# Side-chain recognition between a minibinder and a chitinase

The target was a chitinase from Gammaproteobacteria, possibly a single domain of it.

Target sequence: MFSSAKAFNQYIGDWDTSKVKTMSAMFMFAHTFNQNISHWDTSSVAYMSDTFRGEKAFNQPIGSWDTSNVLNMRQMFMFSETFNQNISRWNTSRVENMDRMCNDATRFSQDLTNWNVNNVYTHQMFSDYSALKKEQLPYFIN

Starting minibinder sequence: DEDEEDVMAARIGMRMLMEQLKKGSPDDIADEIEDLIDEVDEAETIEDFKEIAKKLFAILEKA

Predicted complex (target, then binder):
Amino acid sequence: MFSSAKAFNQYIGDWDTSKVKTMSAMFMFAHTFNQNISHWDTSSVAYMSDTFRGEKAFNQPIGSWDTSNVLNMRQMFMFSETFNQNISRWNTSRVENMDRMCNDATRFSQDLTNWNVNNVYTHQMFSDYSALKKEQLPYFIN
Amino acid sequence: DEDEEDVMAARIGMRMLMEQLKKGSPDDIADEIEDLIDEVDEAETIEDFKEIAKKLFAILEKA
Repeated sequence: MFSSAKAFNQYIGDWDTSKVKTMSAMFMFAHTFNQNISHWDTSSVAYMSDTFRGEKAFNQPIGSWDTSNVLNMRQMFMFSETFNQNISRWNTSRVENMDRMCNDATRFSQDLTNWNVNNVYTHQMFSDYSALKKEQLPYFIN
Repeated sequence: DEDEEDVMAARIGMRMLMEQLKKGSPDDIADEIEDLIDEVDEAETIEDFKEIAKKLFAILEKA
């Protein structure tokens, strides 16, 4: 008999995500989730709000994800306890909302200065209580 | 407002996750997950979704 955590991880790991449009809050309530999902095809995803909000264990190398169609990253890593993977190469050019994206992401410290944030119209408390330093922040235009 | 956005995000995310898990489950487990999906559709608060998540993981523990 598989434990509930093992069965959960196995079903999610093999998921064909090529047509998935939203990942909003997908792991918000799966606090111990830490499967390597770097292979997921995220090219159709438009919404990544809250995806890893409140995650205690997740720290997998998702810097390889295609984010070019993403519009919303609100609270994506809010209250993330361990995440600190290099996401500096994400294409953020279509993102409109980064409110609280890294708020209380207490271990997160990556260079985000190359992010294109020209379409970000709101970024309240983007990095409050994270490990991000001022010199690592995106150059927000408003 | 932000509370409504949090609720909508949680509903959509949990619904998608539960539909994927249902597809991989034995019939009796899938039926229990289907009942929880009905609860997700009627949930109004983040606390409601937390309680539904607890029920989901309890169901998966039985499998």

All structures and binding outcomes described here were computed, and none was tested by experiment.

## The binding face of helix 1

The first step put asparagine in place of the binder's Met16, which lay against Trp15 and Val20 of the target. Versus the parent sequence, the best design so far, this variant was probably about as good a binder, and the mutation was not kept. Asn16 gave up the packing and formed a hydrogen bond to the backbone of target Thr22, which may have offset the lost nonpolar contact.

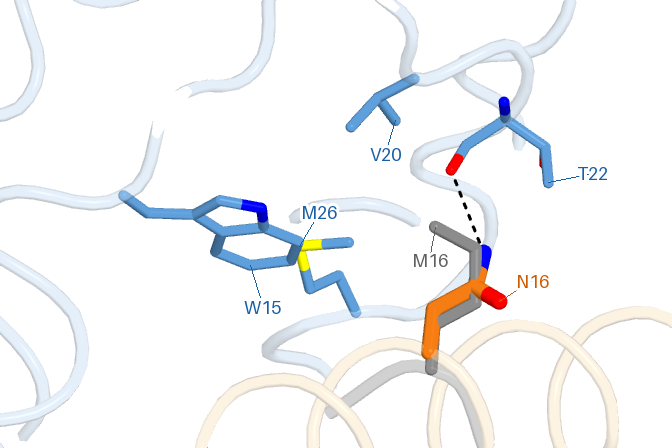
Asparagine (orange) in place of binder Met16 (gray), with target Trp15, Val20, Thr22 and Met26 in blue. The close-ups each come from a single predicted structure, whose polar contacts are dashed; the text counts only contacts that most of the models share.

Lysine was then tried in place of the binder's Asp6. The aspartate formed salt bridges with target Arg53 and Arg74 and a hydrogen bond to Gln75, while lying near the like charge of Asp50. Predicted affinity fell far below that of the parent sequence, so Asp6 stayed. The variant could not be placed reliably on the target, leaving it unclear whether losing aspartate or gaining lysine mattered more.

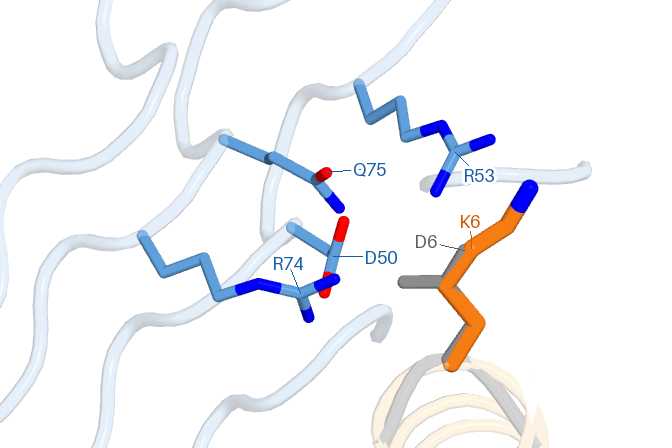
Lysine in place of binder Asp6, laid onto the parent's pose beside target Asp50, Arg53, Arg74 and Gln75.

Next came serine in place of the binder's Gly13, whose backbone was hydrogen-bonded to that of target Ser24. The prediction, in short, was better binding, and this variant became the parent sequence. Ser13 nestled against target Thr22, Met23 and Ser24 and made a hydrogen bond to the Ser24 backbone. As the pose shifted, binder Ala9 gained a backbone hydrogen bond to target Thr22 and contact with Tyr47, binder Leu17 reached target Met26, and binder Glu5 parted from target Arg74. A small polar side chain probably suited this loop by filling space while pairing with its main chain.

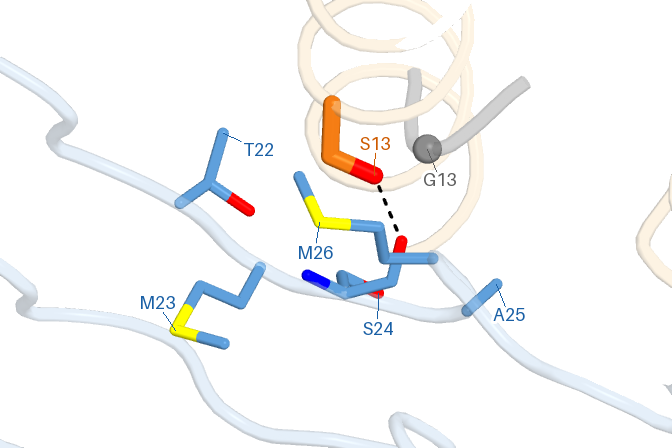
Serine in place of binder Gly13, with the target stretch from Thr22 to Met26.

## The nonpolar surface around target Phe8 and Trp15

On helix 3 of the binder, valine was put in place of Phe57, which rested on target Phe8 and Ala30. Versus the parent sequence, the variant was probably a much weaker binder, and it was set aside. No dependable bound arrangement emerged. The short, branched valine presumably could not span the distance covered by the aromatic ring.

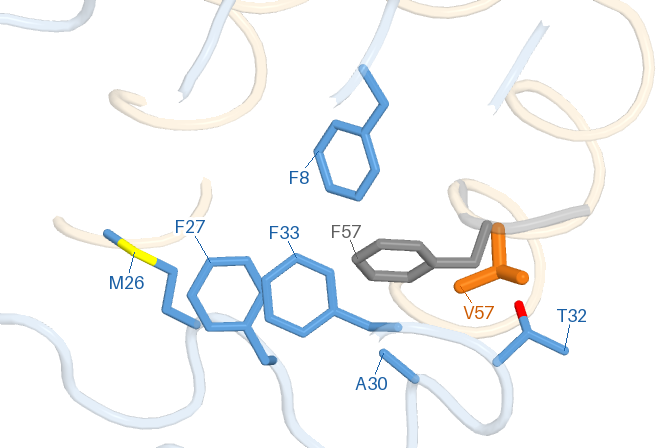
Valine in place of binder Phe57, laid onto the parent's pose near target Phe8, Met26, Phe27 and Ala30.

The following step placed valine at binder position 17, where leucine now touched target Trp15, Met26 and Phe27. Modelled affinity dropped sharply relative to the parent sequence, and Leu17 was retained. Again the complex had no well-defined pose. Valine is also nonpolar but is a carbon shorter and less favorable in a helix, so either reach or helix stability may have suffered.

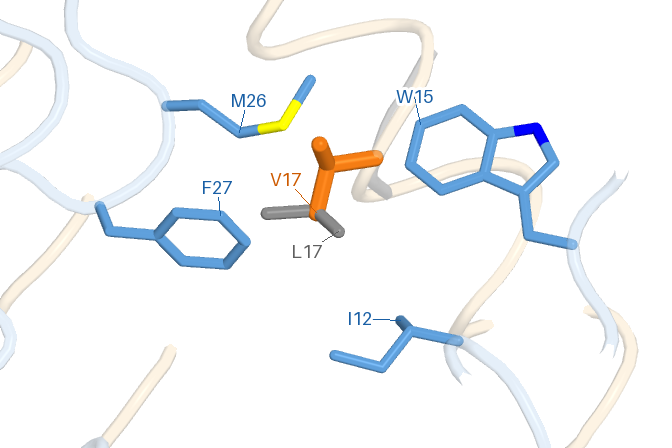
Valine in place of binder Leu17, superimposed on the parent's pose with target Ile12, Trp15, Met26 and Phe27.

One turn along, aspartate went in place of the binder's Leu21, which leaned on target Phe8. The likely result was much worse binding, and the mutation was dropped. With no trustworthy pose to inspect, a plausible explanation was the cost of drawing a carboxylate out of water to face an aromatic ring.

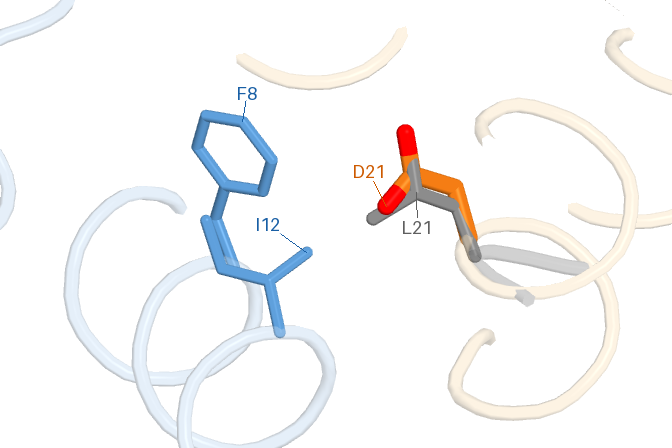
Aspartate in place of binder Leu21, laid onto the parent's pose beside target Phe8 and Ile12.

Tyrosine was next put in place of the binder's Phe57, the ring lying against target Phe8 and Ala30. Versus the parent sequence, this variant was probably the stronger binder, and Tyr57 was carried forward with Ser13. Tyrosine preserved the ring's contacts and added a hydrogen bond to the backbone of target Met26. Elsewhere, binder Asp6 gained a hydrogen bond to target Asn72, and a backbone hydrogen bond between binder Glu61 and target Ser4 disappeared. The benefit seemed to come from adding a polar anchor without sacrificing aromatic packing.

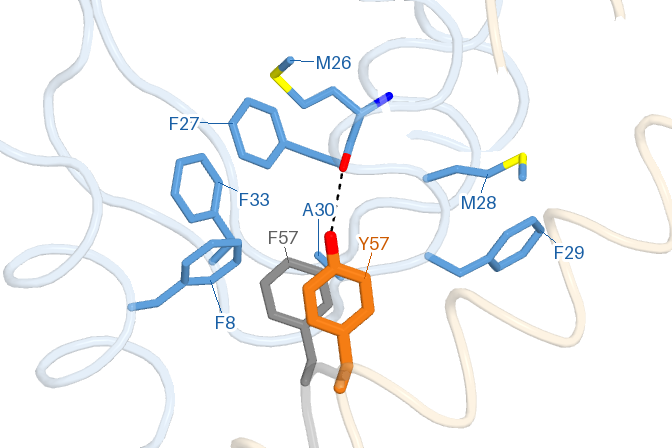
Tyrosine in place of binder Phe57, with target Phe8, Met26, Met28, Phe29 and Ala30.

## The charged patch around target Arg74

Arginine was introduced in place of the binder's Asp6, which at this stage had a hydrogen bond to target Asn72 and a salt bridge with Arg74. Computed affinity roughly matched that of the parent sequence, which stayed as it was. Arg6 formed a salt bridge with target Asp50, hydrogen-bonded to Gln75 and lay along Arg74, close to the like charges of Arg53 and Arg74. Binder Glu2 also gained a hydrogen bond to target Asn97. Attraction and repulsion may have balanced in this mixed patch. Positive charge alone therefore did not explain the lysine result, although that mutation had been made in an earlier parent.

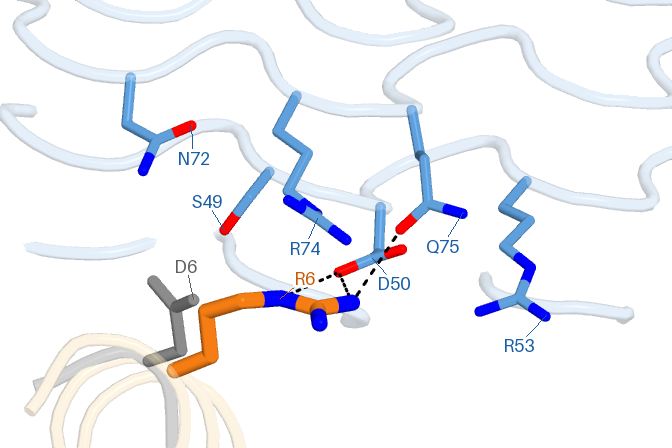
Arginine in place of binder Asp6, with target Asp50, Arg53, Asn72, Arg74 and Gln75.

On helix 3, leucine took the place of the binder's Ile46, which only grazed target Met28, Asp50 and Arg53. In short, binding was likely unchanged, and the isoleucine remained. Leu46 made similarly faint contact with target Met28, Asp50 and Arg74, so exchanging the isomers probably left little to gain or lose.

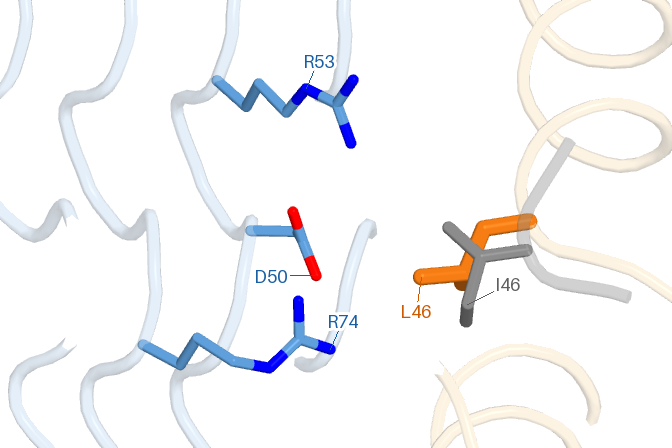
Leucine in place of binder Ile46, with target Asp50, Arg53 and Arg74.

Another step put glutamine in place of the binder's Asp6, the partner of target Asn72 and Arg74. Against the parent sequence, the variant was probably an equally good binder, and it was not adopted. Gln6 held target Arg74 through a hydrogen bond, suggesting that a neutral polar group could stand in for the salt bridge.

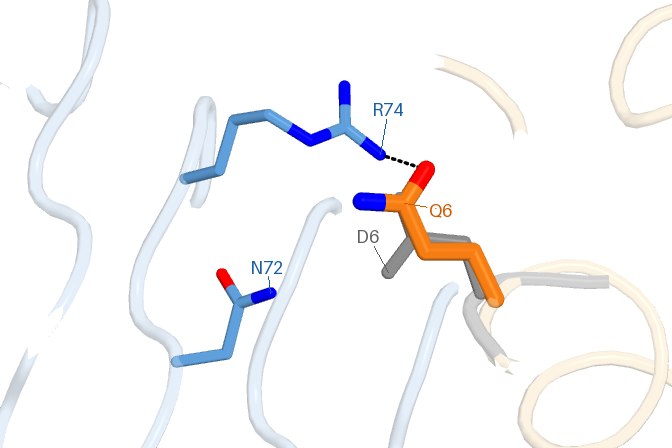
Glutamine in place of binder Asp6, with target Asn72 and Arg74.

## Helix 1 opposite target Tyr11 and Trp15

Methionine was tried in place of the binder's Gly24, which made a backbone hydrogen bond to target Tyr11. Expected affinity stayed about level with the parent sequence, and glycine was kept. Met24 lay against target Tyr11, as did binder Leu60, but the hydrogen bond was gone. The added packing may only have repaid that loss.

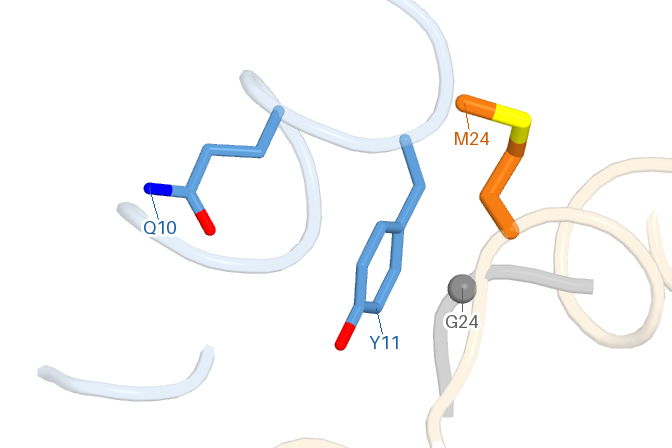
Methionine in place of binder Gly24, with target Gln10 and Tyr11.

Phenylalanine then went in place of the binder's Met16, which by now rested on target Trp15 alone. The likely outcome was better binding, and Phe16 joined Ser13 and Tyr57 in the parent sequence. Its ring covered target Trp15, Val20 and Met26. The pose shifted, bringing binder Leu21 against target Gln10 and Trp15, with a backbone hydrogen bond to Gln10, while binder Tyr57 lost its bond to the target's Met26 backbone. A broad, rigid ring probably filled this nonpolar site more fully than flexible methionine.

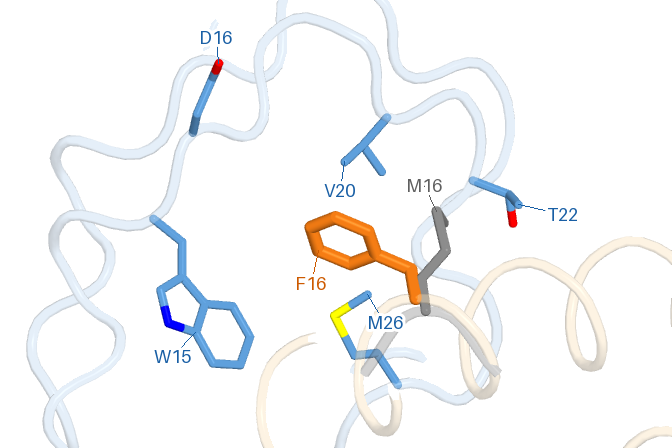
Phenylalanine in place of binder Met16, with target Trp15, Val20, Thr22 and Met26.

## The target loop from Thr22 to Ala30

Glycine was restored in place of the binder's Ser13, which fitted against target Thr22, Met23 and Ser24 and bonded to the Ser24 backbone. Versus the parent sequence, the variant was probably a far weaker binder, so serine stayed. Gly13 merely brushed target Thr22, Ser24 and Met26. Binder Tyr57 moved its hydrogen bond from the backbone of target Met28, its partner in this parent, to that of Met26. Binder Glu2 gained a hydrogen bond to target Asn97, and binder Met14 met target Ala25. These additions apparently could not replace the close fit of serine.

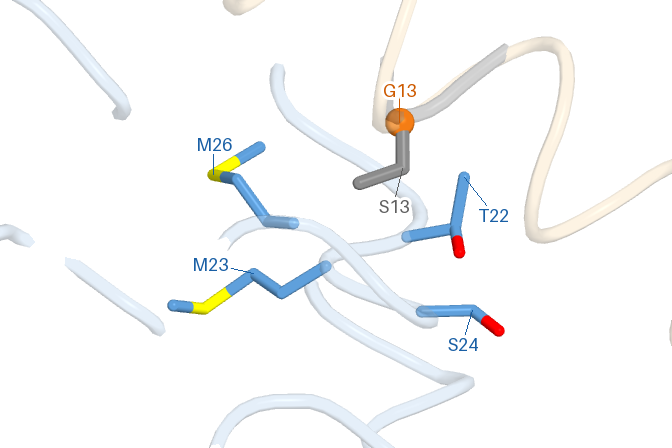
Glycine in place of binder Ser13, with target Thr22, Met23, Ser24 and Met26.

The next mutation was isoleucine in place of the binder's Tyr57, which contacted target Phe8, Phe29 and Ala30 and hydrogen-bonded to the Met28 backbone. Predicted affinity decreased greatly relative to the parent sequence, and tyrosine was retained. The binder adopted a different pose, with Ile57 on target Trp15. Together with the valine result, this suggested that position 57 needed the reach and flat face of a ring as well as nonpolar character.

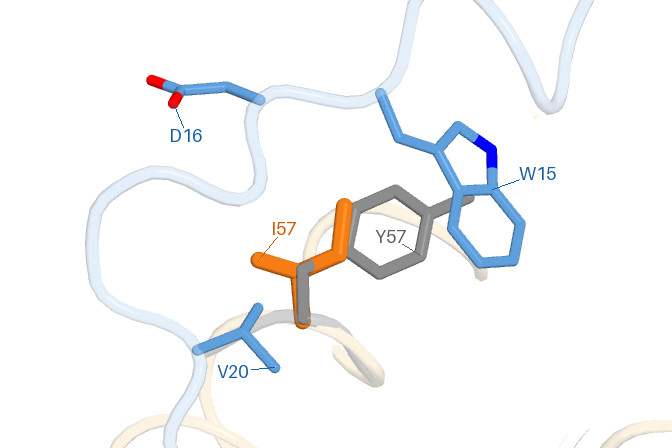
Isoleucine in place of binder Tyr57, with the parent laid onto the new pose near target Trp15, Asp16 and Val20.

On helix 1, leucine was put in place of the binder's Ala10, which lightly touched target Ser24 and Ala25. The prediction was much worse binding, and the mutation was discarded. Leu10 made fuller contact with those same residues, so the contacts did not explain the loss. One possibility was that its bulk hindered the seating of the helix against the loop.

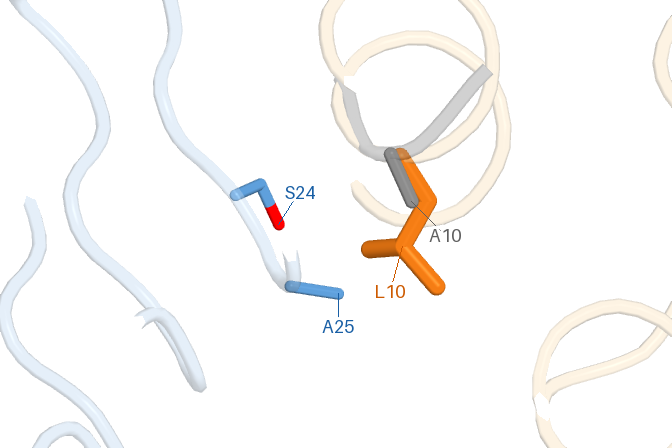
Leucine in place of binder Ala10, with target Ser24 and Ala25.

Tyrosine was tested in place of the binder's Ser13, which sat against target Thr22, Met23 and Ser24. Compared with the parent sequence, this variant was probably much the weaker binder, and serine again remained. No reliable pose was found, and the large ring most likely lacked room. With glycine also disfavored, the site appeared to accept a narrow range of sizes.

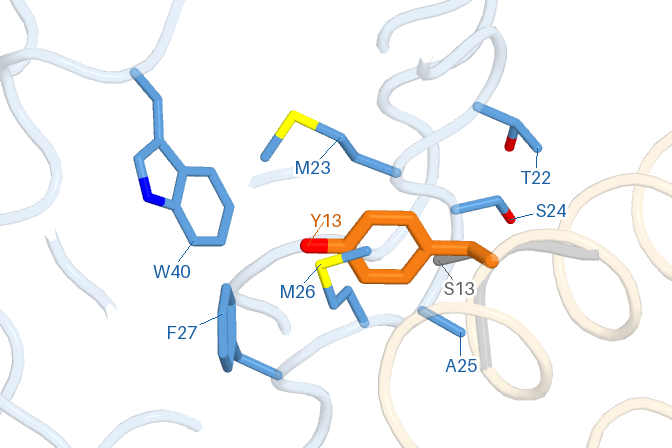
Tyrosine in place of binder Ser13, laid onto the parent's pose with target Thr22 through Phe27 and Trp40.

## The site formed by target Trp15, Val20 and Met26

Arginine went in place of the binder's Phe16, whose ring lay across target Trp15, Val20 and Met26. Computed affinity fell steeply relative to the parent sequence, which was left unchanged. Arg16 still touched target Trp15 and Val20 but missed Met26. In the shifted pose, binder Leu21 lost its hold on target Gln10 and Trp15, while hydrogen bonds returned between binder Gly24 and target Tyr11 and between binder Tyr57 and the target's Met26 backbone. A flexible, charged side chain was probably a poor substitute for a ring on this nonpolar surface.

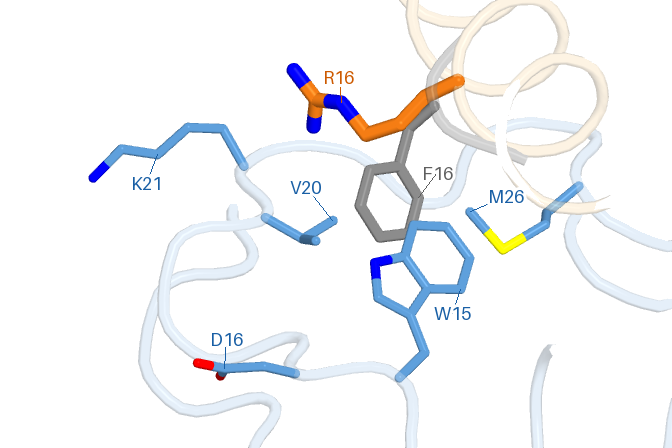
Arginine in place of binder Phe16, with target Trp15, Asp16, Val20, Lys21 and Met26.

Valine was also tried in place of the binder's Phe16, the partner of target Trp15, Val20 and Met26. In short, binding was likely worse, and phenylalanine was kept. Val16 reached only target Trp15, and binder Leu21 again lost contact with target Gln10 and Trp15. Valine seemed too small to span the site, though its lack of charge may explain why it cost less than arginine.

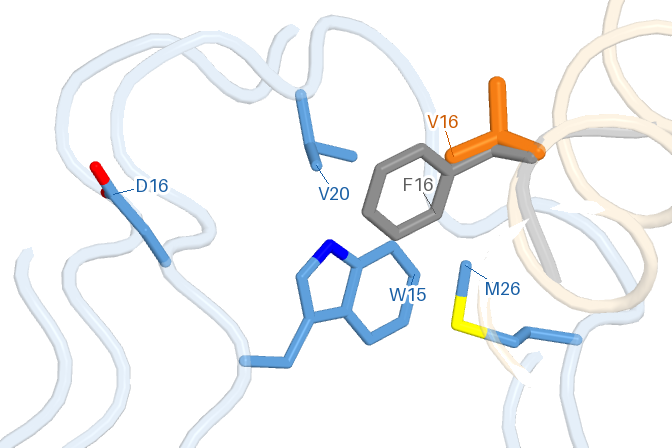
Valine in place of binder Phe16, with target Trp15, Asp16, Val20 and Met26.

## The interface as a whole

The best design carried serine in place of Gly13, phenylalanine in place of Met16 and tyrosine in place of Phe57. It was predicted to bind far better than the starting minibinder, and its interface was modelled with confidence.

Final minibinder sequence: DEDEEDVMAARISMRFLMEQLKKGSPDDIADEIEDLIDEVDEAETIEDFKEIAKKLYAILEKA

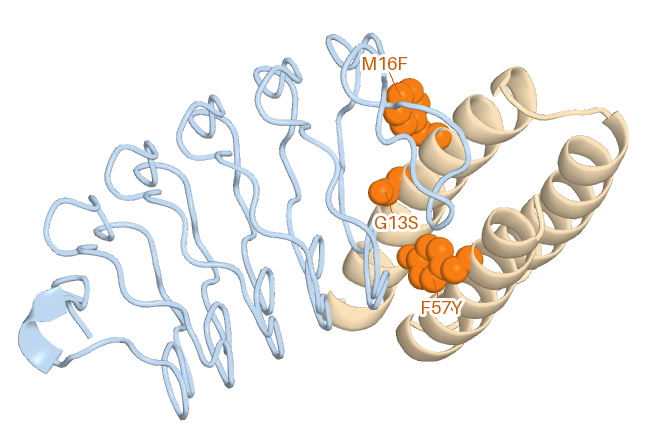
The whole final complex, with the target pale blue, the binder pale orange and the side chains that differ from the start as orange spheres.

The predictions favored a binder that covered the target's nonpolar loop residues while hydrogen-bonding to the neighboring backbone. At binder position 13 this meant a small polar serine, fitted against target Thr22 to Ser24. Position 16 did best with an aromatic ring across target Trp15, Val20 and Met26. Position 57 called for a ring on target Phe8, Phe29 and Ala30, preferably tyrosine, which could also bond to the loop's main chain. Binder Leu17 and Leu21 completed the nonpolar face over target Trp15, Met26 and Phe8.

Binder positions 6, 24 and 46 tolerated some substitutions without predicted gain, although lysine at position 6 was strongly disfavored in the starting design. The other changes the predictions argued against were short, branched side chains at binder positions 16, 17 and 57, arginine at 16, aspartate at 21, a return to glycine at 13, and bulky residues at 10 and 13, where helix 1 ran close to the target loop.